Biochemist: The target is shikimate kinase from Alphaproteobacteria: MDRNIFLIGPGGIGKTSSGRNLAEILGREFIDLDEKFMSGPGHIGQYISEHGYAKYVRENSNLFFEHINQSAEPLVAALSSGFLIAEVEIETVQENRFAVKNGYSVLLLPHADPDECADMIVSRQVQRGLNLREEIERPKFLERLPVYRSLADQVTVIQGTPEESAKAIFVQLRGVERSIADIC

The starting minibinder is: VDFRVAQQAFRLARRMIRAEQQGGQGDGSSQDEQELQRLARDLDPQSLRILIEQLADLARQQRRQ

The predicted pose of the binder on its target:
């Protein structure tokens, strides 16, 4: 695979840790878009509170393109949960989606069944002590899941350690690469 | 893939489609076509296929309006 690999999906599912381990397996640079944002512009929640979500979407996209355009070699990137699905700054989101289509996108899910995914994700949000309501968060996730699936080249279910998850991603990537090589 | 070339081509194609929708014809349209052809020649086959697919999608959205 000689394209950038992009990890997509909801927050809290291990994109960063799985992605870092995958990059190590592949011998690639790893970036986490949220970490890059926090290292530069600052804390994401505070930035949104102070500047609005639309400006965050624009700045996050600018940051993404800066990093992928600076890299001379294919990398692994963990993307922000809203990066491809934000409902503001539609032209920015179009550019984000186009760029990801030119790479290879991997949707990470904690379970194959959508309802189990929703339950696991909402349970993790409650455990973090946030005052989030299941009746709001669960339908929101289920609405977004088909959109995520439509944007992904690969879906990987991850349930183990970050290392185990990265190996699962890698095995699927090798299956695709072997199929391409056989055709050629 | 050269993401810089692909990004430039996509932005240009979207601008051209938007200009057609607004009726803004002129020398800029011919210049844009020549520039898009130049950028497209530098794209690998997969990137070019994706660009063509996205242009078709954008054009369909224009016809619905």
């Amino acid at each position: 695979m000689d394209r950038n690999i992009f990890l997509i999906g909801p927050g809290g599912i291990g994109k960063t840790s799985s992605g870092r381990n995958l990059a190590e397996i592949l011998g690639r640079e790893f970036i986490d878009l949220d970490e890059k944002f926090m290292s530069g512009p600052g804390h994401i929640g505070q930035y949104i509170s102070e500047h609005g979500y639309a400006k965050y979407v624009r700045e996050n996209s600018n940051l993404f393109f800066e990093h992928i355009n600076q890299s001379a070699e294919p990398l692994v990137a963990a993307l922000s949960s809203g990066f491809l699905i934000a409902e503001v700054e539609i032209e920015t989101v179009q550019e984000n989606r186009f760029a990801v289509k030119n790479g290879y996108s991997v949707l990470l899910l904690p379970h194959a069944d959508p309802d189990e995914c929703a339950d696991m994700i909402v349970s993790r949000q409650v455990q973090r002590g946030l005052n989030l309501r299941e009746e709001i968060e669960r339908p929101k996730f289920l609405e977004r899941l088909p959109v995520y699936r439509s944007l992904a080249d690969q879906v990987t279910v991850i349930q183990g350690t970050p290392e185990e998850s990265a190996k699962a991603i890698f095995v699927q990537l090798r299956g695709v690469e072997r199929s391409i090589a056989d055709i050629c | 893939v050269d993401f810089r070339v692909a990004q430039q081509a996509f932005r240009l194609a979207r601008r051209m489609i938007r200009a057609e929708q607004q009726g803004g014809q002129g020398d800029g349209s011919s210049q844009d076509e020549q520039e898009l052809q130049r950028l497209a020649r530098d794209l690998d086959p997969q990137s070019l296929r994706i660009l063509i697919e996205q242009l078709a999608d954008l054009a369909r959205q224009q016809r619905r309006q």

Every structure and every change in binding here is a prediction, not a measurement.

Is the binder mutation Q7R predicted to be favourable or unfavourable for binding?

Structural biologist: Favourable. Q7, on the binder's first helix, packs against target F65. Arginine keeps that contact, adds hydrogen bonds to target S61 and N62, and forms a salt bridge with target E95. Its length and positive charge seem to suit this polar, acidic patch. This variant becomes the running best.

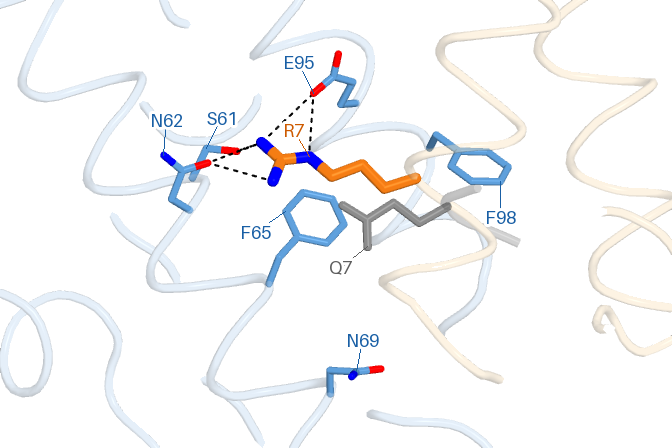
Q7R near target S61, N62, F65 and E95, with the old side chain gray, the new one orange and target residues blue. Each close-up shows one of several predicted models, with close polar atoms joined by dashes; only those that persist from model to model count as bonds in the text.

Biochemist: Does F10R compromise predicted binding relative to the running best?

Structural biologist: Yes, severely. Binder F10 lies against target Q94, E95 and F98, and with arginine there the binder has no reliable docked position. The ring probably supplies a flat, nonpolar surface that a flexible, charged side chain cannot replace. F10 stays.

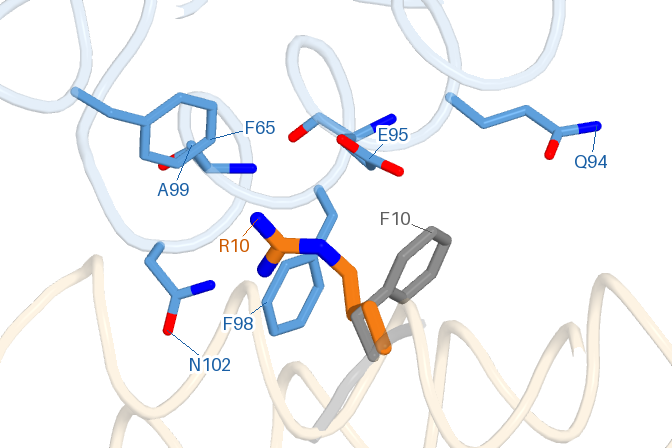
F10R laid onto the earlier design's pose, near target Q94, E95 and F98.

Biochemist: How do you rate V1Y, S47Y, I50T and L58M together: helps, hurts or neutral?

Structural biologist: The set is predicted to hurt. Y1 makes new contacts with target D2, R3, N4, S71, E73 and P74. On the binder's third helix, Y47 trades a hydrogen bond to target N102 for packing, T50 keeps isoleucine's partners and hydrogen-bonds to N102, and M58 only grazes target Q94, where leucine packed. Binder R7 also loses its bond to target N62. No single culprit can be identified, but extra contacts evidently need not mean a better design. None of these is kept.

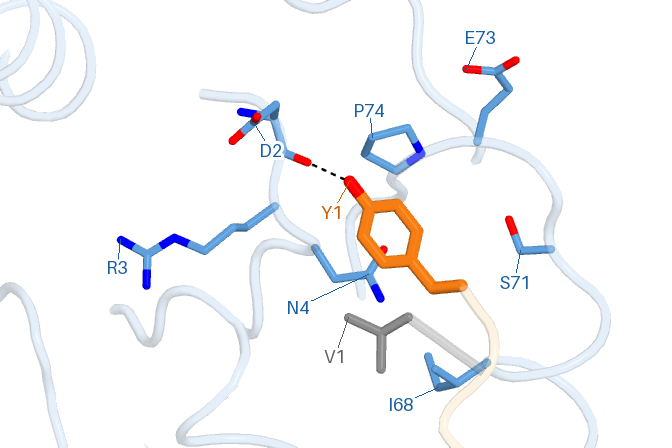
V1Y near target D2, R3, N4, S71, E73 and P74.

Biochemist: Would D2S, R7H, R14A and R18M be positive, negative or null for affinity?

Structural biologist: Strongly negative, by prediction, and no dependable complex emerges. Binder D2 hardly reaches the target, but the arginines form salt bridges, R7 and R14 with target E95 and R18 with target E91. R14 also hydrogen-bonds to target Q94 and the E91 backbone. Stripping positive charge from opposite this acidic patch is the likely problem, so the running best stands.

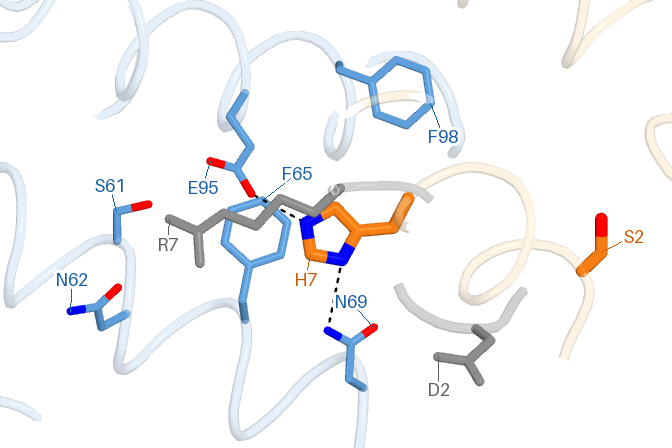
R7H and D2S, with target S61, N62, F65, N69 and E95.

Biochemist: Is the combination of V1Y, A6L, R14H and L58S favourable or unfavourable?

Structural biologist: Very unfavourable in the prediction, which cannot place the binder with confidence. Histidine is shorter than R14 and mostly uncharged, so it probably cannot maintain the network with target E91, Q94 and E95. Leucine at binder position 6 might crowd target F98, and serine offers less than L58 to pack against Q94. With Y1 changing too, the blame cannot be divided. The variant is dropped.

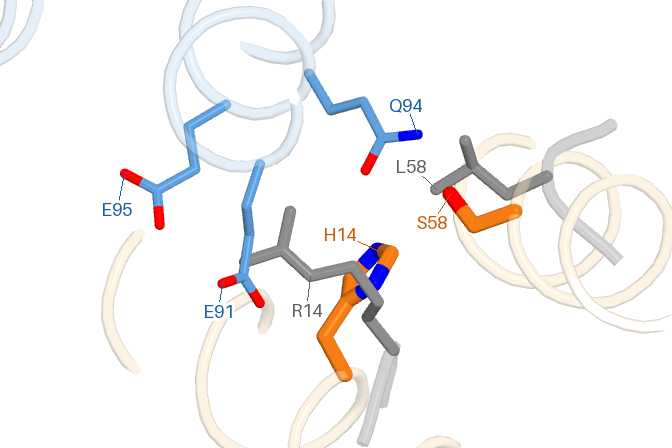
R14H and L58S near target E91, Q94 and E95.

Biochemist: Do A6G and Q54M compromise binding relative to the running best?

Structural biologist: No, they are a predicted improvement. Binder Q54 packed only against target F98, while methionine also reaches target R97 and K101. A flexible, nonpolar side chain can lie along both an aromatic ring and the hydrocarbon stems of basic residues. G6 gives up most of alanine's contact with F98, and binder R7 gains packing against target E95. Methionine is the more obvious explanation, though it is not tested alone. Both mutations enter the running best.

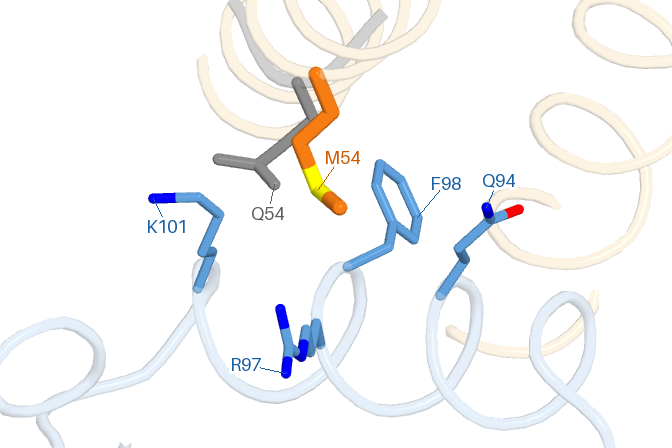
Q54M near target R97, F98 and K101.

Biochemist: Do R7D and I50Y help, hurt or make no difference?

Structural biologist: They are expected to hurt badly, leaving no trustworthy binding pose. Aspartate puts a negative charge where binder R7 paired with target E95. Tyrosine may be too bulky where binder I50 fits against target F98, K101 and N102. Either could be responsible, and neither is retained.

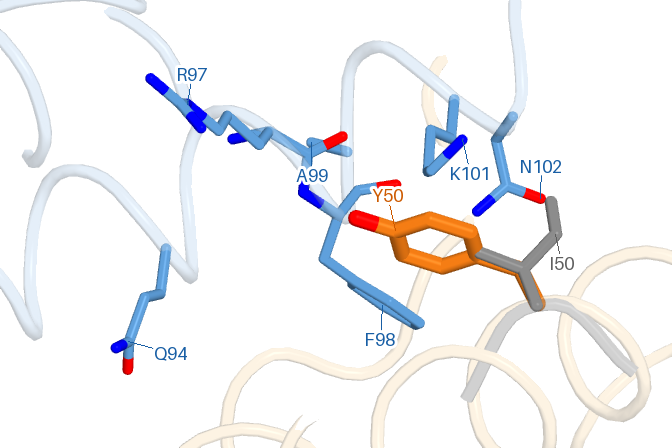
I50Y laid onto the earlier design's pose, near target F98, K101 and N102.

Biochemist: Rate F10Q with R14Y as positive, negative or null for affinity.

Structural biologist: Most likely negative, with a large predicted loss. Q10 still touches target E95 and F98 and hydrogen-bonds to the backbone of target Q94, but it lacks the ring. Y14 rests against target E91 and Q94 without arginine's hydrogen bonds or salt bridge. Elsewhere, binder M54 gains contact with Q94, but binder L51 and L58 lose their packing and R7 loses its bond to target S61. The aromatic and charged roles apparently cannot be shuffled between these sites, so F10 and R14 remain.

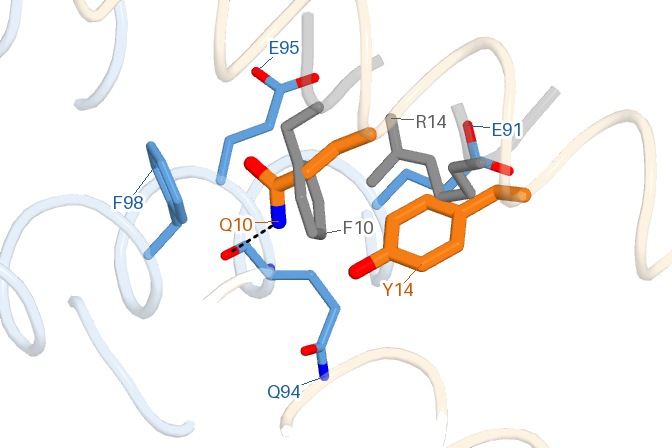
R14Y and F10Q near target E91, Q94, E95 and F98.

Biochemist: Is I50V favourable or unfavourable for binding?

Structural biologist: Neither; the prediction looks neutral. The smaller valine keeps target F98 and K101 but lets go of target N102, which binder Q46 now touches. Binder R7 loses its bond to target S61, and R14 its packing on target E95, at no evident cost. A compact, branched, nonpolar side chain seems sufficient here. The running best keeps I50.

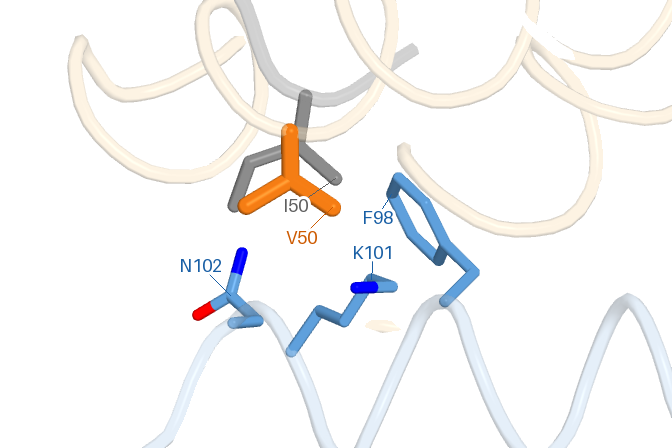
I50V near target F98, K101 and N102.

Biochemist: Do R7K and R14K compromise binding?

Structural biologist: Yes, the predicted loss is large, even though charge is conserved. K7 still packs against target F65 and E95, but loses the salt bridge and the hydrogen bonds to target S61 and N62. K14 keeps its hydrogen bonds and its E95 salt bridge, but no longer packs on target E91 and E95. Arginine's broad guanidinium group can bridge several partners, which probably matters at one or both sites. Both arginines stay.

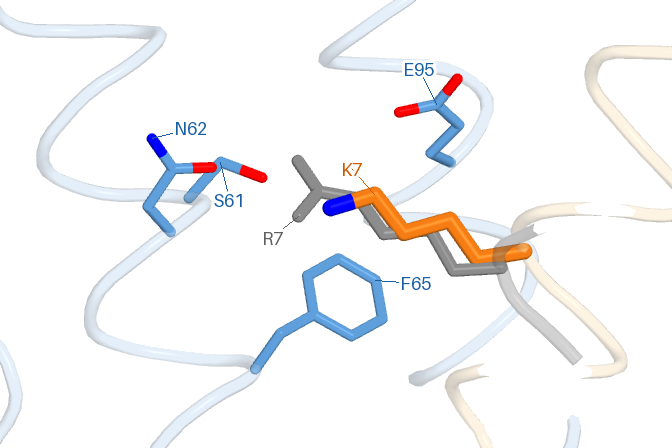
R7K near target S61, N62, F65 and E95.

Biochemist: How do you rate D2N, F3Y, R4L and S47E: helps, hurts or neutral?

Structural biologist: The set is predicted to help. Binder Y3 keeps phenylalanine's packing against target F65, I68 and A99, gives up target N102, and gains a hydrogen bond to target N4, as its hydroxyl allows. Binder L4 still touches target N69 and adds F65, a natural partner for leucine. Binder N2 remains peripheral, and E47 loses serine's bond to N102. Binder R14 gains a salt bridge with target E91, while R7 loses its bond to target S61. Positions 3 and 4 plausibly drive the gain, but nothing isolates them. All four mutations are carried forward.

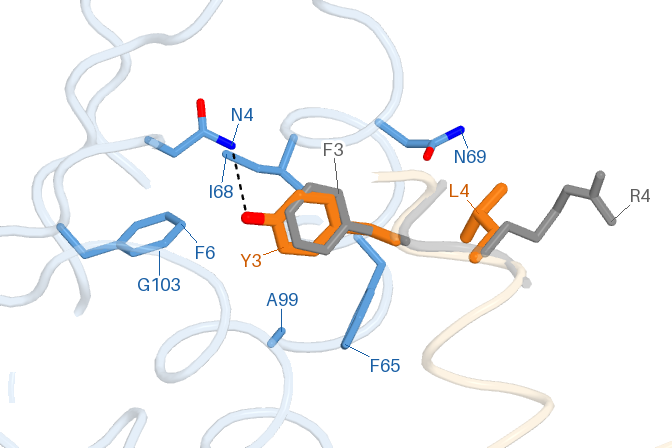
F3Y and R4L near target N4, F65, I68, N69 and A99.

Biochemist: Are L4F, R18K, S29T and I50V positive, negative or null for affinity?

Structural biologist: Null, most likely, going by the prediction. Binder F4 adds target E66 to leucine's contacts, and K18 keeps the salt bridge with target E91 but not the packing. V50 retains isoleucine's partners, and position 29, on the binder's second helix, has no lasting target contact with either residue. Binder R7 loses its bond to target N62, and L58 its contact with target Q94. The changes may be individually mild or may cancel. The running best is unchanged.

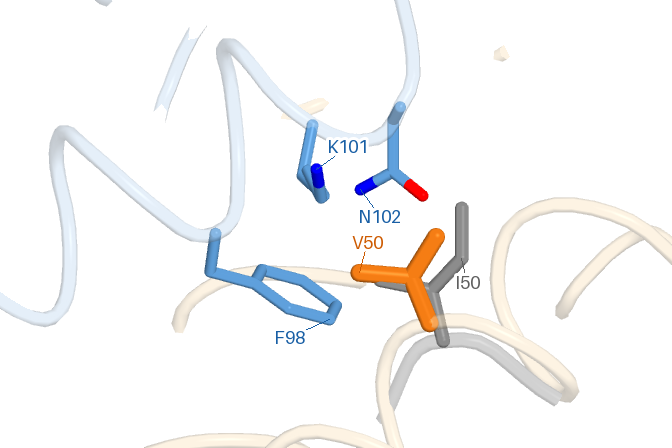
I50V near target F98, K101 and N102.

Biochemist: Is I52A favourable or unfavourable?

Structural biologist: Neither; it is computed to be about neutral. Binder position 52 is on the third helix, but neither isoleucine nor alanine makes a persistent contact with the target, which probably explains the indifference. I52 is kept.

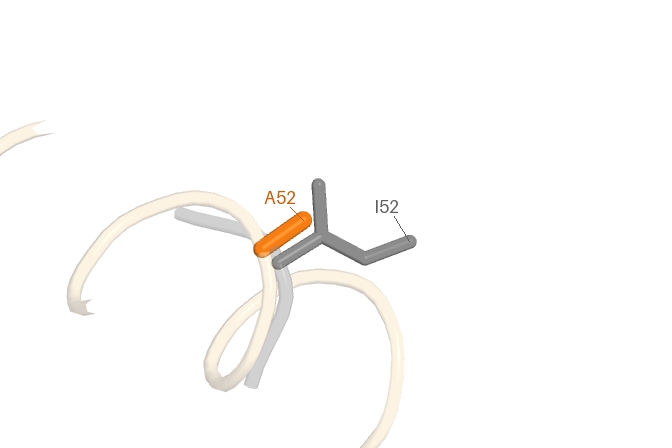
I52A, with no target residue close enough to be drawn.

Biochemist: Do M16L and L58I compromise binding relative to the running best?

Structural biologist: No, the model has them improving it. Binder position 16 stays clear of the target with either residue, and I58 packs against target Q94 just as leucine did. The contacts do not explain the gain. Both mutations join the running best.

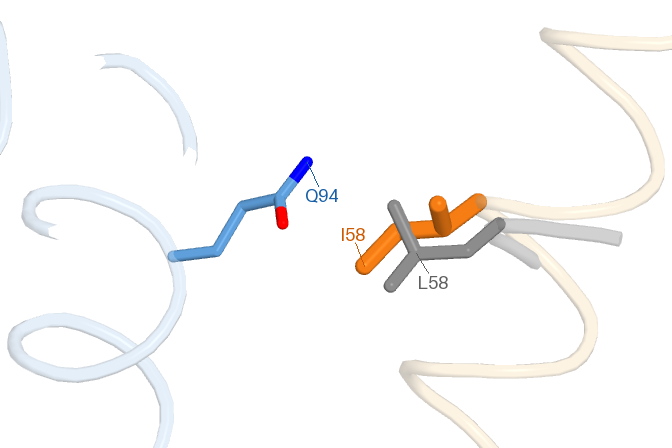
L58I beside target Q94.

Biochemist: Do Y3E, R7P, F10K and E47D help, hurt or make no difference?

Structural biologist: They are predicted to hurt greatly, and no credible docked arrangement remains. Charged residues replace the binder's Y3 and F10 rings, which covered target F65, I68, A99 and F98. Proline removes R7's bond to target N62 and may distort the first helix. E47 had little contact to lose. Several explanations fit, and the variant is discarded.

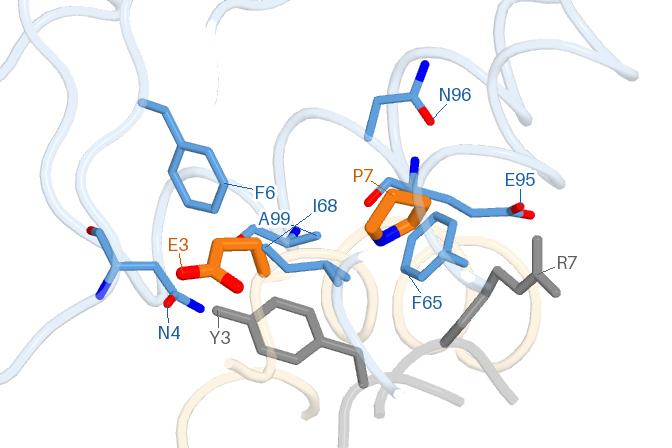
Y3E and R7P laid onto the earlier design's pose, near target N4, F65, I68, E95 and A99.

Biochemist: Which design is best overall?

Structural biologist: The one carrying D2N, F3Y, R4L, A6G, Q7R, M16L, S47E, Q54M and L58I. It is predicted to bind far better than the start, with a confidently modelled interface.

Its sequence is: VNYLVGRQAFRLARRLIRAEQQGGQGDGSSQDEQELQRLARDLDPQELRILIEMLADIARQQRRQ

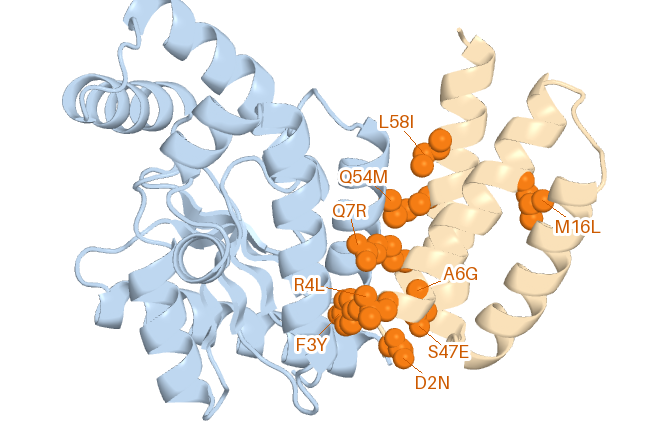
The whole final complex, with the target pale blue, the binder pale orange and side chains that differ from the start as orange spheres.

Biochemist: What does this target want from a binder?

Structural biologist: The predictions favour a first helix that combines nonpolar packing with positive charge. That means an aromatic residue at binder position 3 against target F65, I68 and A99, leucine or phenylalanine at 4 beside F65, and phenylalanine at 10 against target F98. Arginines at binder positions 7 and 14 engage target N62, E91, Q94 and E95, supported by R11 and a basic residue at 18.

On the binder's third helix, they favour nonpolar side chains: isoleucine or valine at 50, L51 and M54 around target F98, and isoleucine at 58 against target Q94.

They argue against polar or charged replacements for binder F10, and against giving up R7 and R14, even for a pair of lysines. Acidic residues at 3 or 7, proline at 7 and a bulky ring at 50 also look risky, although each appears only alongside other mutations.